# Shaping a minibinder for a CENP-V/GFA domain protein

A surface that mixes oily side chains with charges and flexible loops poses a chemical problem: a binder has to cover the nonpolar parts while replacing the hydrogen bonds that nearby polar groups make with water. The surface here belongs to a CENP-V/GFA domain-containing protein from Sphingomonadales, and the binder has 76 residues.

Target sequence: MTDLSDLSAYTNNPVPLPITGGCACGALRYSIDAQPLIALQCHCVYCQKISGTGHGCFVVTPGEAATTTGEAREFTYVADSGGTSFRYFCPQCSAMVFAKLSRHPETFVVAAASLDDRENYRPSVTVFAKEATSWDPPAPGLTLFTEGLG

Starting binder: GKKKSSKKDREEDYEIVKQMLKKFFKEVGEDPDDVDKAVDNPEFFKKIEKKLKKNKKNKQIAARIRFLINVLKDLQ

In silico complex, binder last:
Amino acid sequence: MTDLSDLSAYTNNPVPLPITGGCACGALRYSIDAQPLIALQCHCVYCQKISGTGHGCFVVTPGEAATTTGEAREFTYVADSGGTSFRYFCPQCSAMVFAKLSRHPETFVVAAASLDDRENYRPSVTVFAKEATSWDPPAPGLTLFTEGLG
Amino acid sequence: GKKKSSKKDREEDYEIVKQMLKKFFKEVGEDPDDVDKAVDNPEFFKKIEKKLKKNKKNKQIAARIRFLINVLKDLQ
């Protein structure tokens, strides 16, 4: 069966709370008072184009534990599944900081590079592996999904 | 528009998430064979969730189980 190692990383070795982060200039920030649900890499074409590289890196957290400060500029698109992805950028420095998903309204998704302590990103899965480019293949050791998790 | 998922791809991804759920069920002392019931019966899962929330470690795992159940529903 699929190797499911690291699924319990946040349970066995919790990160310090709150989890904090924000954009490059500091104008848009968040604070999350709960452990992550899962962390992942996404190779879908939208994540490639939005990130400017071969994949996006995300930490999925419980939405009720998250607060934000500062204004965000929203980019919205409909995924192939019919769900809506809401991406939030700092209007001053253009960093993509967090996202929301209509299919998972209970979650708050942060860009891993937006974390103040970027070692709190501990990915266990890759989604949309079939869309990965040859120059940026899925990282070894992660559980691979052909499609997304919602 | 965008590239559509195939039925085969969704079925493969579904099975992977189901295995993740079975592992978490086993970890919290629930029967892994009850995953399908928990996906299909909200009242059954609600009872499991209440039991798990009595323990801080299991409460974290319950949140992950809820997230993965929602993923399975999206993959159907």
């Amino acid at each position: 069966m699929t190797d499911l190692s690291d699924l319990s990383a946040y349970t066995n070795n919790p990160v310090p709370l709150p989890i904090t982060g924000g954009c490059a200039c500091g104008a848009l920030r968040y604070s999350i008072d709960a452990q992550p649900l899962i962390a992942l890499q996404c190779h879908c074409v939208y994540c490639q184009k939005i990130s400017g590289t071969g994949h996006g890196c995300f930490v999925v957290t419980p939405g009720e534990a998250a607060t934000t400060t500062g204004e965000a500029r929203e980019f919205t698109y409909v995924a192939d599944s019919g769900g809506t992805s809401f991406r939030y950028f700092c209007p001053q420095c253009s960093a993509m900081v967090f996202a929301k998903l209509s299919r998972h309204p209970e979650t708050f998704v942060v860009a891993a590079a937006s974390l103040d302590d970027r070692e709190n990103y501990r990915p266990s899965v890759t989604v949309f592996a079939k869309e990965a480019t040859s120059w940026d293949p899925p990282a070894p050791g992660l559980t691979l999904f052909t499609e997304g998790l919602g | 528009g965008k590239k559509k998922s195939s039925k085969k791809d969704r079925e493969e991804d579904y099975e992977i998430v189901k295995q993740m759920l079975k592992k978490f069920f086993k970890e919290v002392g629930e029967d892994p064979d009850d995953v399908d019931k928990a996906v299909d019966n909200p009242e059954f899962f609600k009872k499991i969730e209440k039991k798990l929330k009595k323990n801080k470690k299991n409460k974290q795992i319950a949140a992950r189980i809820r997230f993965l159940i929602n993923v399975l529903k999206d993959l159907q």

All structures and outcomes here are computed predictions, and none has been checked by experiment. Each variant is built from and compared with the incumbent, the best design so far. Substitutions are always in the binder, and target residues are marked as such.

## 1. K3Q and M20F

Q: K3, in the binder's opening loop, only grazes the target, while M20 in helix 1 rests on target L7 and F145. What do K3Q and M20F do?

A: The calculation disfavors the pair. Q3 makes no lasting contact, and F20 lies on target L4 and L7 but leaves F145. A rigid ring may bridge this patch less well than flexible methionine.

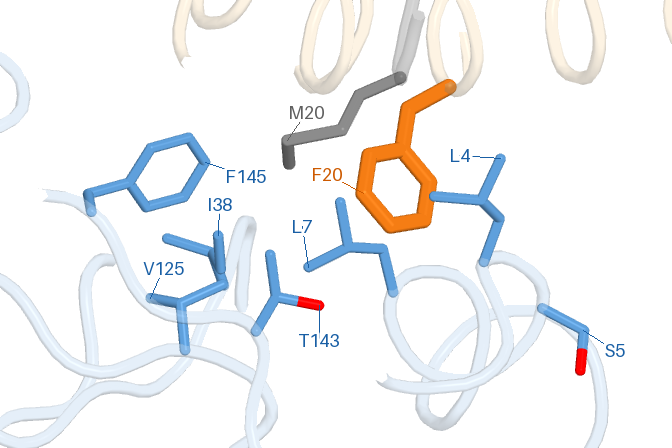
M20F near target L4, L7 and F145, with the old side chain gray, the new one orange and target residues blue. Dashes in these pictures mark polar contacts in a single prediction; the discussion ignores those that don't recur across predictions.

## 2. M20Y and A63V

Q: M20 spans target L7 and F145, and A63 in helix 4 just reaches target L37. How do M20Y and A63V fare?

A: They are disfavored. V63 gains packing against target L37 and P62, but Y20, like phenylalanine, trades target F145 for L4. The repeated pattern casts suspicion on a ring at position 20.

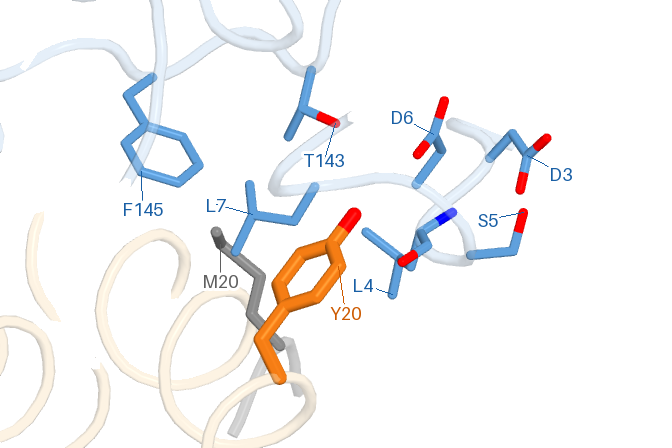
M20Y beside target L4, L7 and F145.

## 3. D9G, E12D and R64H

Q: Loop residue D9 forms a salt bridge with target K130 and lies against T146 and E147; E12 brushes target T146. R64 in helix 4 hydrogen-bonds to target T11 and the P36 and L37 backbone. What follows from D9G, E12D and R64H?

A: This variant is disfavored by the calculation. G9 loses the salt bridge, and D12 has no stable partner. H64 bonds to the backbone of target L7 and L37, but target T11 loses its contacts with binder positions 57, 61 and 64. Either loss could be responsible.

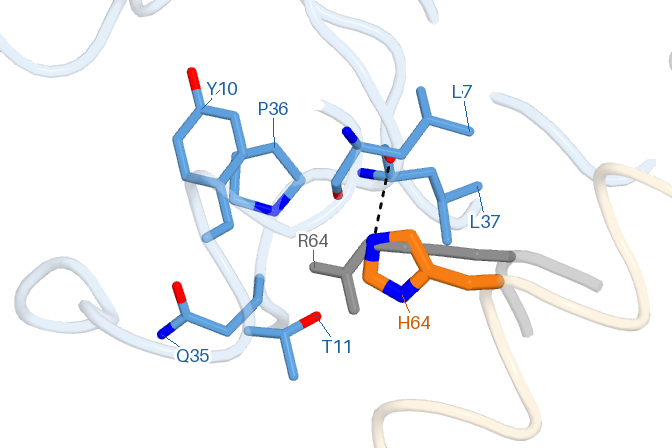
R64H among target L7, T11, P36 and L37.

## 4. E12S and V71R

Q: E12 skims target T146, and V71 in helix 4 sits against target L149. What happens with E12S and V71R?

A: The calculation strongly disfavors them and finds no reliable binding arrangement. A long, charged arginine may be hard to fit against a leucine, though its effect cannot be separated from that of E12S.

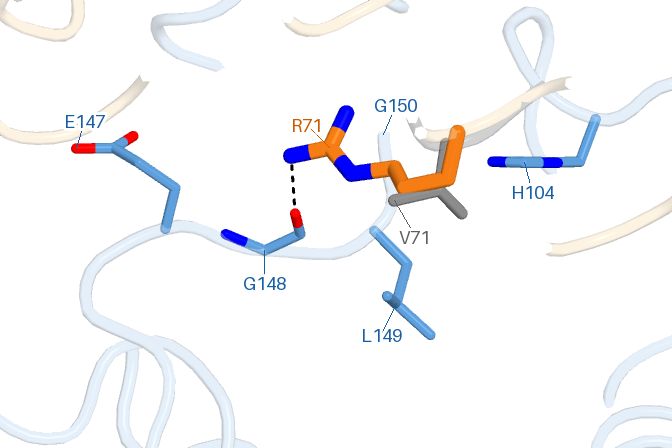
V71R near target H104 and L149.

## 5. D9S, R64K and V71T

Q: D9 pairs with target K130, R64 bonds to target T11, P36 and L37, and V71 touches target L149. How do D9S, R64K and V71T compare?

A: The incumbent stays, as the trio is disfavored. S9 bonds to target T146, and K64 and T71 to the backbone of target L7 and L149, respectively. These bonds may not repay the loss of the salt bridge and of arginine's several hydrogen bonds in this pose.

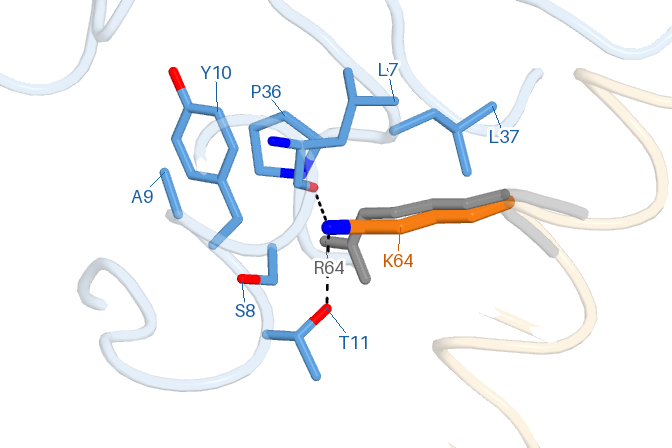
R64K with target L7, T11, P36 and L37.

## 6. K4S and D9E

Q: Loop residue K4 lightly touches target D80 and K130, and D9 is paired with that same lysine. What is the effect of K4S and D9E?

A: The result is disfavored. S4 only grazes target E147, E9 keeps the salt bridge, and binder F67 slips off target L37. Keeping the charge at position 9 is not enough here, and the contacts give no clear cause.

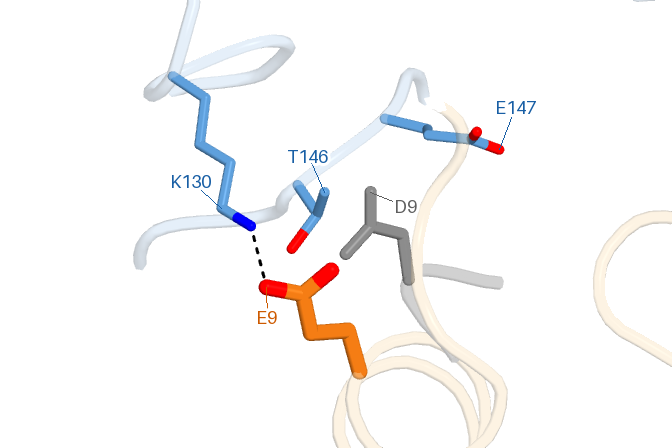
D9E beside target K130, T146 and E147.

## 7. D13E, V17T and Q60N

Q: D13 bonds to the backbone of target T146 and E147. Both D13 and V17 lean on target F145, and Q60 on target Q35. What do D13E, V17T and Q60N bring?

A: The calculation disfavors the combination. E13 bonds to target T146 but no longer to E147, T17 and N60 barely reach their partners, and binder I16 leaves target F145. Thinner nonpolar cover on that ring is a plausible cost.

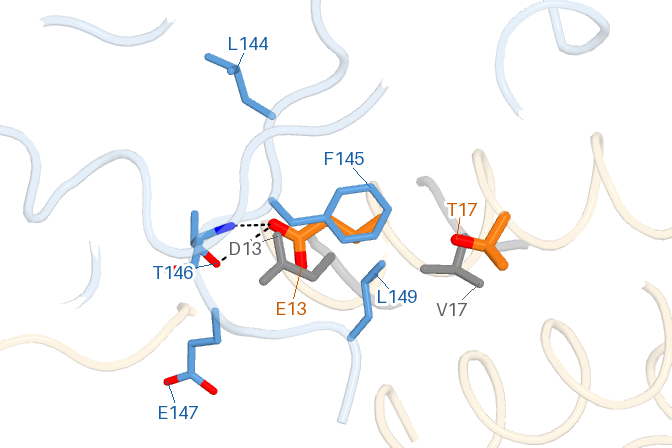
D13E and V17T around target F145, T146 and E147.

## 8. D9Q, E27Q and Q60E

Q: D9 pairs with target K130, E27 in helix 1 bonds to target S8, and Q60 lies on target Q35. How are D9Q, E27Q and Q60E judged?

A: They come out disfavored. E60 keeps its packing, but Q9 cannot form the salt bridge and Q27 loses its hydrogen bond. Binder K57 and I61 also leave target T11. Removing the two acids may loosen separate parts of the interface.

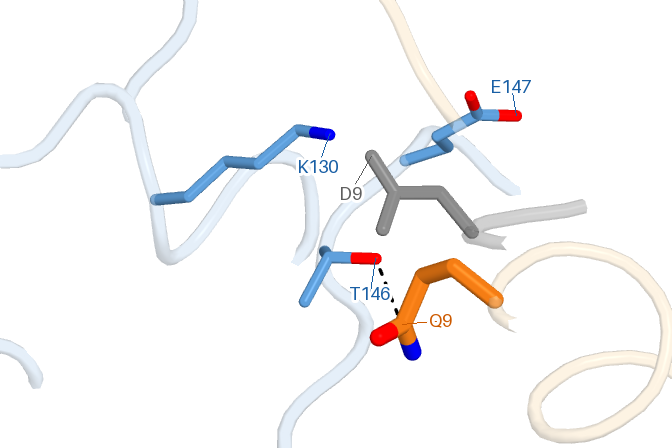
D9Q near target K130, T146 and E147.

## 9. D9E, D13N and Q60H

Q: D9 and D13 hold target K130 and the backbone of target T146 and E147, respectively, while Q60 meets target Q35. What comes of D9E, D13N and Q60H?

A: The variant is heavily disfavored. E9 now lacks the salt bridge and sits near the like charge of target E147. N13 loses both backbone bonds, and H60 hardly touches target Q35. Losing both polar anchors of the loop together may explain the large drop.

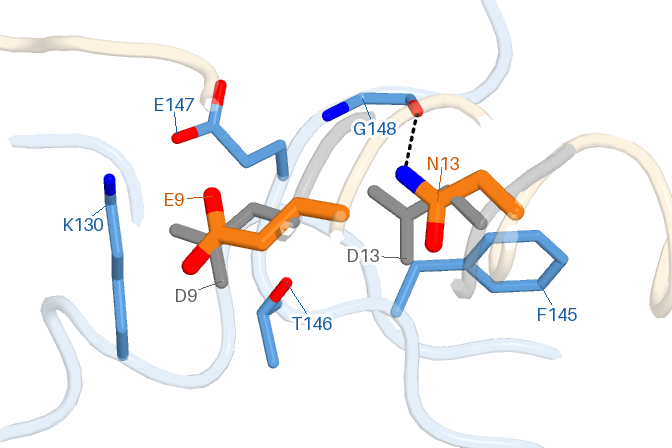
D13N and D9E with target K130, F145, T146 and E147.

## 10. E12F, Q19A and R64N

Q: E12 and Q19 are in glancing contact with target T146 and L4, respectively, and R64 bonds to target T11, P36 and L37. What about E12F, Q19A and R64N?

A: The calculation disfavors this set. F12 and A19 make only faint contacts. N64 keeps the bond to target T11 but loses P36 and L37, probably because asparagine cannot span them all.

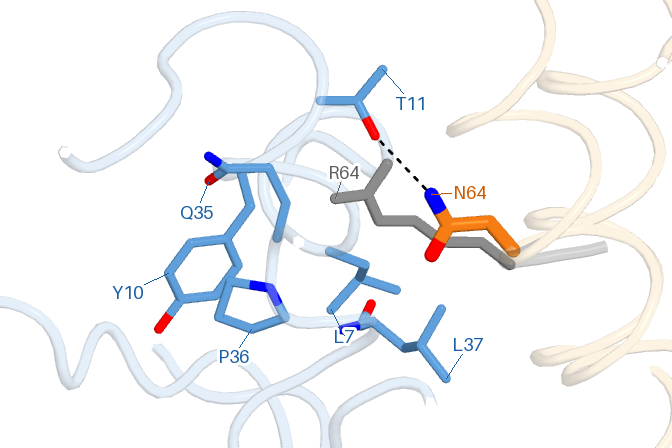
R64N among target T11, P36 and L37.

## 11. F24L, F67R and N70T

Q: F24 rests on target L7. In helix 4, F67 nestles among target L37, I38, V60, H104 and T107, and N70 bonds to target E106. What do F24L, F67R and N70T produce?

A: They are strongly disfavored, and no dependable complex is predicted. F67R is the leading suspect, since it would put a charge into a largely nonpolar pocket, but the other substitutions may contribute.

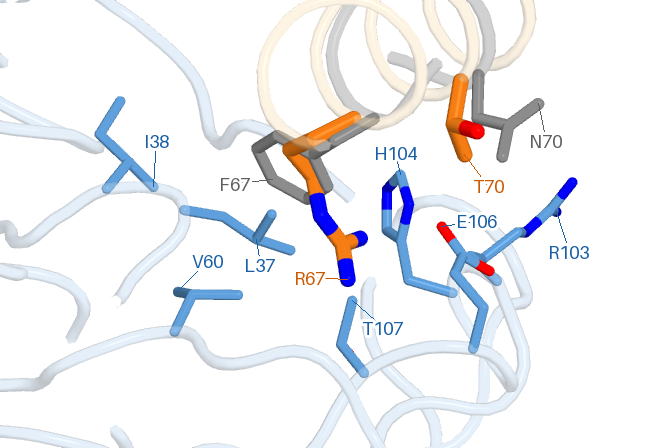
F67R and N70T, with the variant overlaid on the incumbent's pose, near target L37, I38, V60, H104 and E106.

## 12. I16T and V71T

Q: I16 in helix 1 covers target F145, and V71 touches target L149. How does the design respond to I16T and V71T?

A: The pair is disfavored. Both threonines keep their packing partners, and T71 adds hydrogen bonds to target H104 and the L149 backbone. The contacts do not account for this outcome.

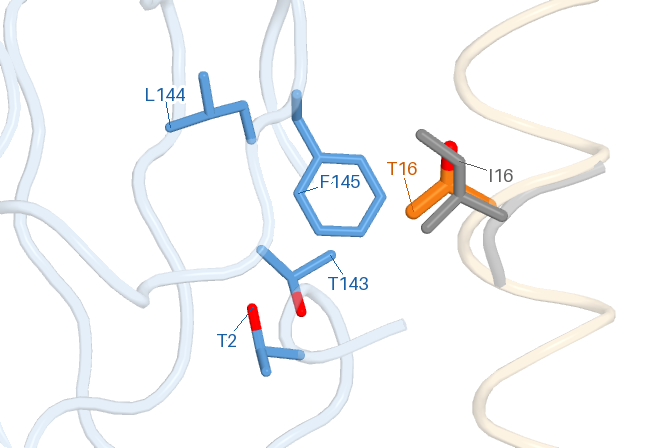
I16T beside target T143, L144 and F145.

## 13. K37R, F44W and D74N

Q: K37 in helix 2 and F44 in helix 3 have no lasting target contact, while D74 in helix 4 forms a salt bridge with target R103. What do K37R, F44W and D74N change?

A: This variant is favored by the calculation, and all three substitutions pass into the new incumbent. N74 gives up the salt bridge, bonds to the backbone of target R103 and packs against R103 and G150. An amide can donate hydrogen bonds as well as accept them, which may suit this spot. R37 and W44 stay clear of the target but could act through the fold.

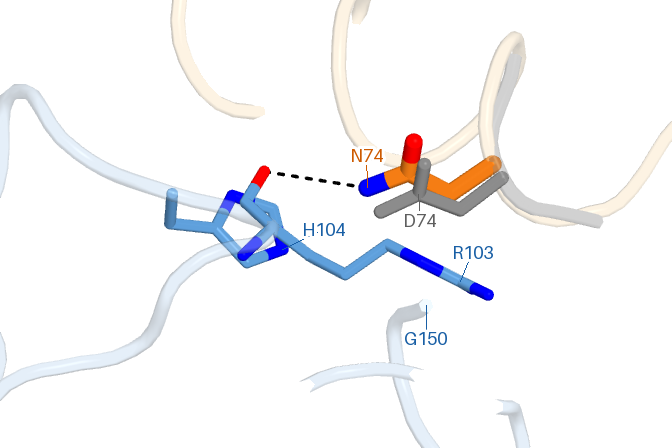
D74N with target R103, H104 and G150.

## 14. K3S, I16F and K23N

Q: In the incumbent, K3 touches target E131, I16 target F145 and K23 target L4. How do K3S, I16F and K23N fare?

A: The calculation disfavors them. S3 loses contact, N23 stays on target L4, and F16 spreads across target T2, T143 and F145. Binder M20 leaves F145, so the larger ring may gain contacts at its neighbor's expense.

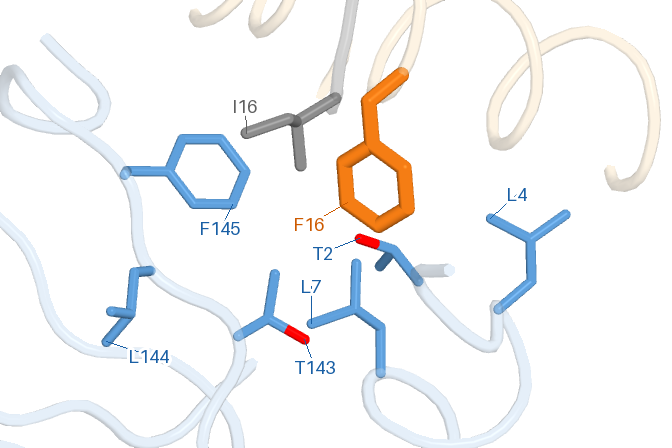
I16F among target T2, T143 and F145.

## 15. A63Y and V71T

Q: A63 scarcely reaches target L37, and V71 lies on target L149. What results from A63Y and V71T?

A: The pair is favored, and both join the incumbent. The binder shifts, and Y63 packs against target A34, P62 and E64, hydrogen-bonding to the last. T71 stays on target L149. Binder K53 and R10 gain salt bridges to target E64 and E147, respectively. Because V71T also appears in two disfavored variants, tyrosine filling unused space is the likelier cause, though it is never tested alone.

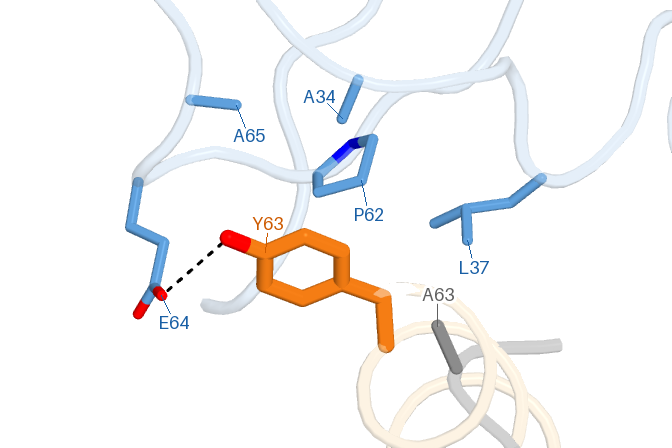
A63Y against target A34, P62 and E64.

## 16. E12L, I16L and Y63E

Q: E12 now has no regular partner, I16 rests on target L4, and Y63 contacts target A34, P62 and E64. What do E12L, I16L and Y63E do?

A: The calculation disfavors them by a wide margin. L12 finds no partner, and L16 moves to target T143 and F145. E63 loses the ring's packing and faces target E64, whose salt bridge with binder K53 disappears. Charge repulsion and lost packing are likely culprits.

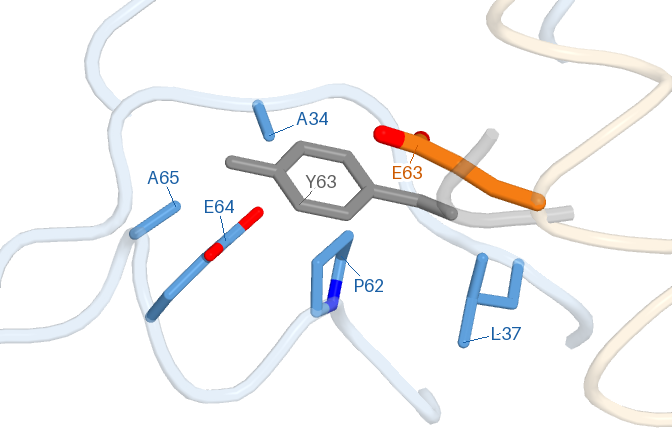
Y63E near target A34, P62 and E64.

## 17. E12P, I16G and R64H

Q: E12 is free of the target and I16 touches target L4. Since the shift, R64 only brushes its neighbors, including target T11 and L37. How do E12P, I16G and R64H turn out?

A: Favored by the calculation, all three are carried forward. The pose shifts again: P12 packs on target L4, F145 and L149, G16 grazes target D3, and H64 rests on target L37. Binder N74 and L75 gain contacts with target G150. Proline may supply a compact nonpolar plug, with glycine making room. R64H, part of disfavored variant 3, may cost less now that arginine's hydrogen bonds are already gone.

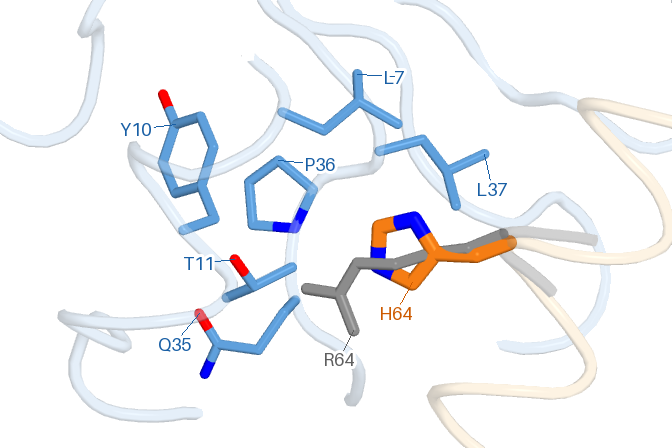
R64H beside target T11, P36 and L37.

## 18. D9E and R66Y

Q: D9 now bonds to target T2, lies on target F145 and pairs backbone to backbone with target T146. R66 in helix 4 touches target E106. What follows from D9E and R66Y?

A: The variant is disfavored. E9 touches target A129 and bonds to T146 but leaves T2 and F145. Y66 stays on target E106, without a complementary charge. The longer acid may disturb the fit of the loop.

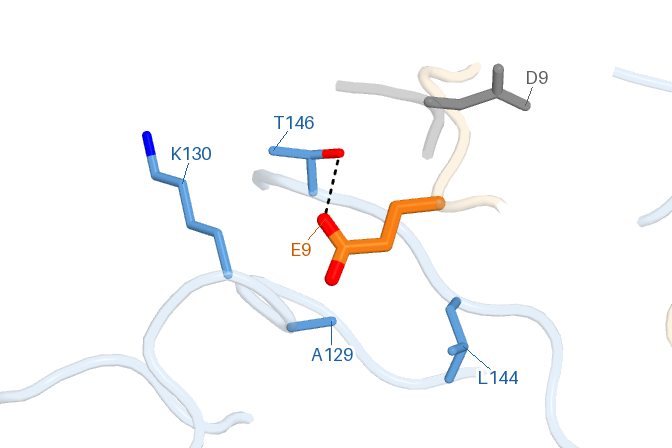
D9E near target A129, K130 and T146, with the old binder overlaid on the new pose.

## The resulting design

The best design overall is variant 17, which carries E12P, I16G, K37R, F44W, A63Y, R64H, V71T and D74N. The calculation strongly favors it over the start and predicts its interface with confidence.

Final binder: GKKKSSKKDREPDYEGVKQMLKKFFKEVGEDPDDVDRAVDNPEWFKKIEKKLKKNKKNKQIAYHIRFLINTLKNLQ

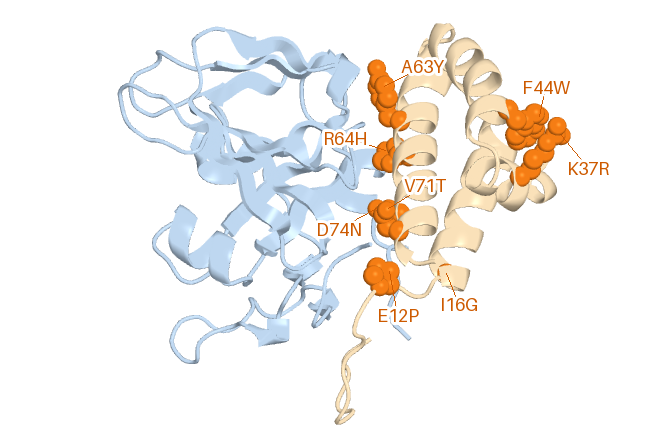
The whole final complex, with the target pale blue, the binder pale orange and side chains that differ from the start as orange spheres.

## What this target wants

Along binder helix 4, the predictions favor nonpolar bulk flanked by hydrogen bonding. F67 sits against target L37, I38, H104 and T107, and Y63 offers a ring to target P62 and a hydrogen bond to target E64, which also pairs with binder K53. Neutral amides at binder positions 60, 70 and 74 bond to target Q35, E106 and the R103 and G150 backbone, respectively.

In the binder's opening loop and helix 1, the predictions favor compact or flexible side chains. P12 meets target L4, F145 and L149, alongside a glycine at position 16, while V17 and M20 cover target L4. Binder D9 and R10 pair with the backbone of target T146 and E147, and every variant replacing the short acid at position 9 is disfavored.

The predictions argue against arginine at binder positions 67 and 71, an acid at 63 and aromatic rings at 20. Since substitutions always come in groups, each preference is an inference, and positions 64 and 71 show that the same substitution can belong to a favored or a disfavored design depending on its context.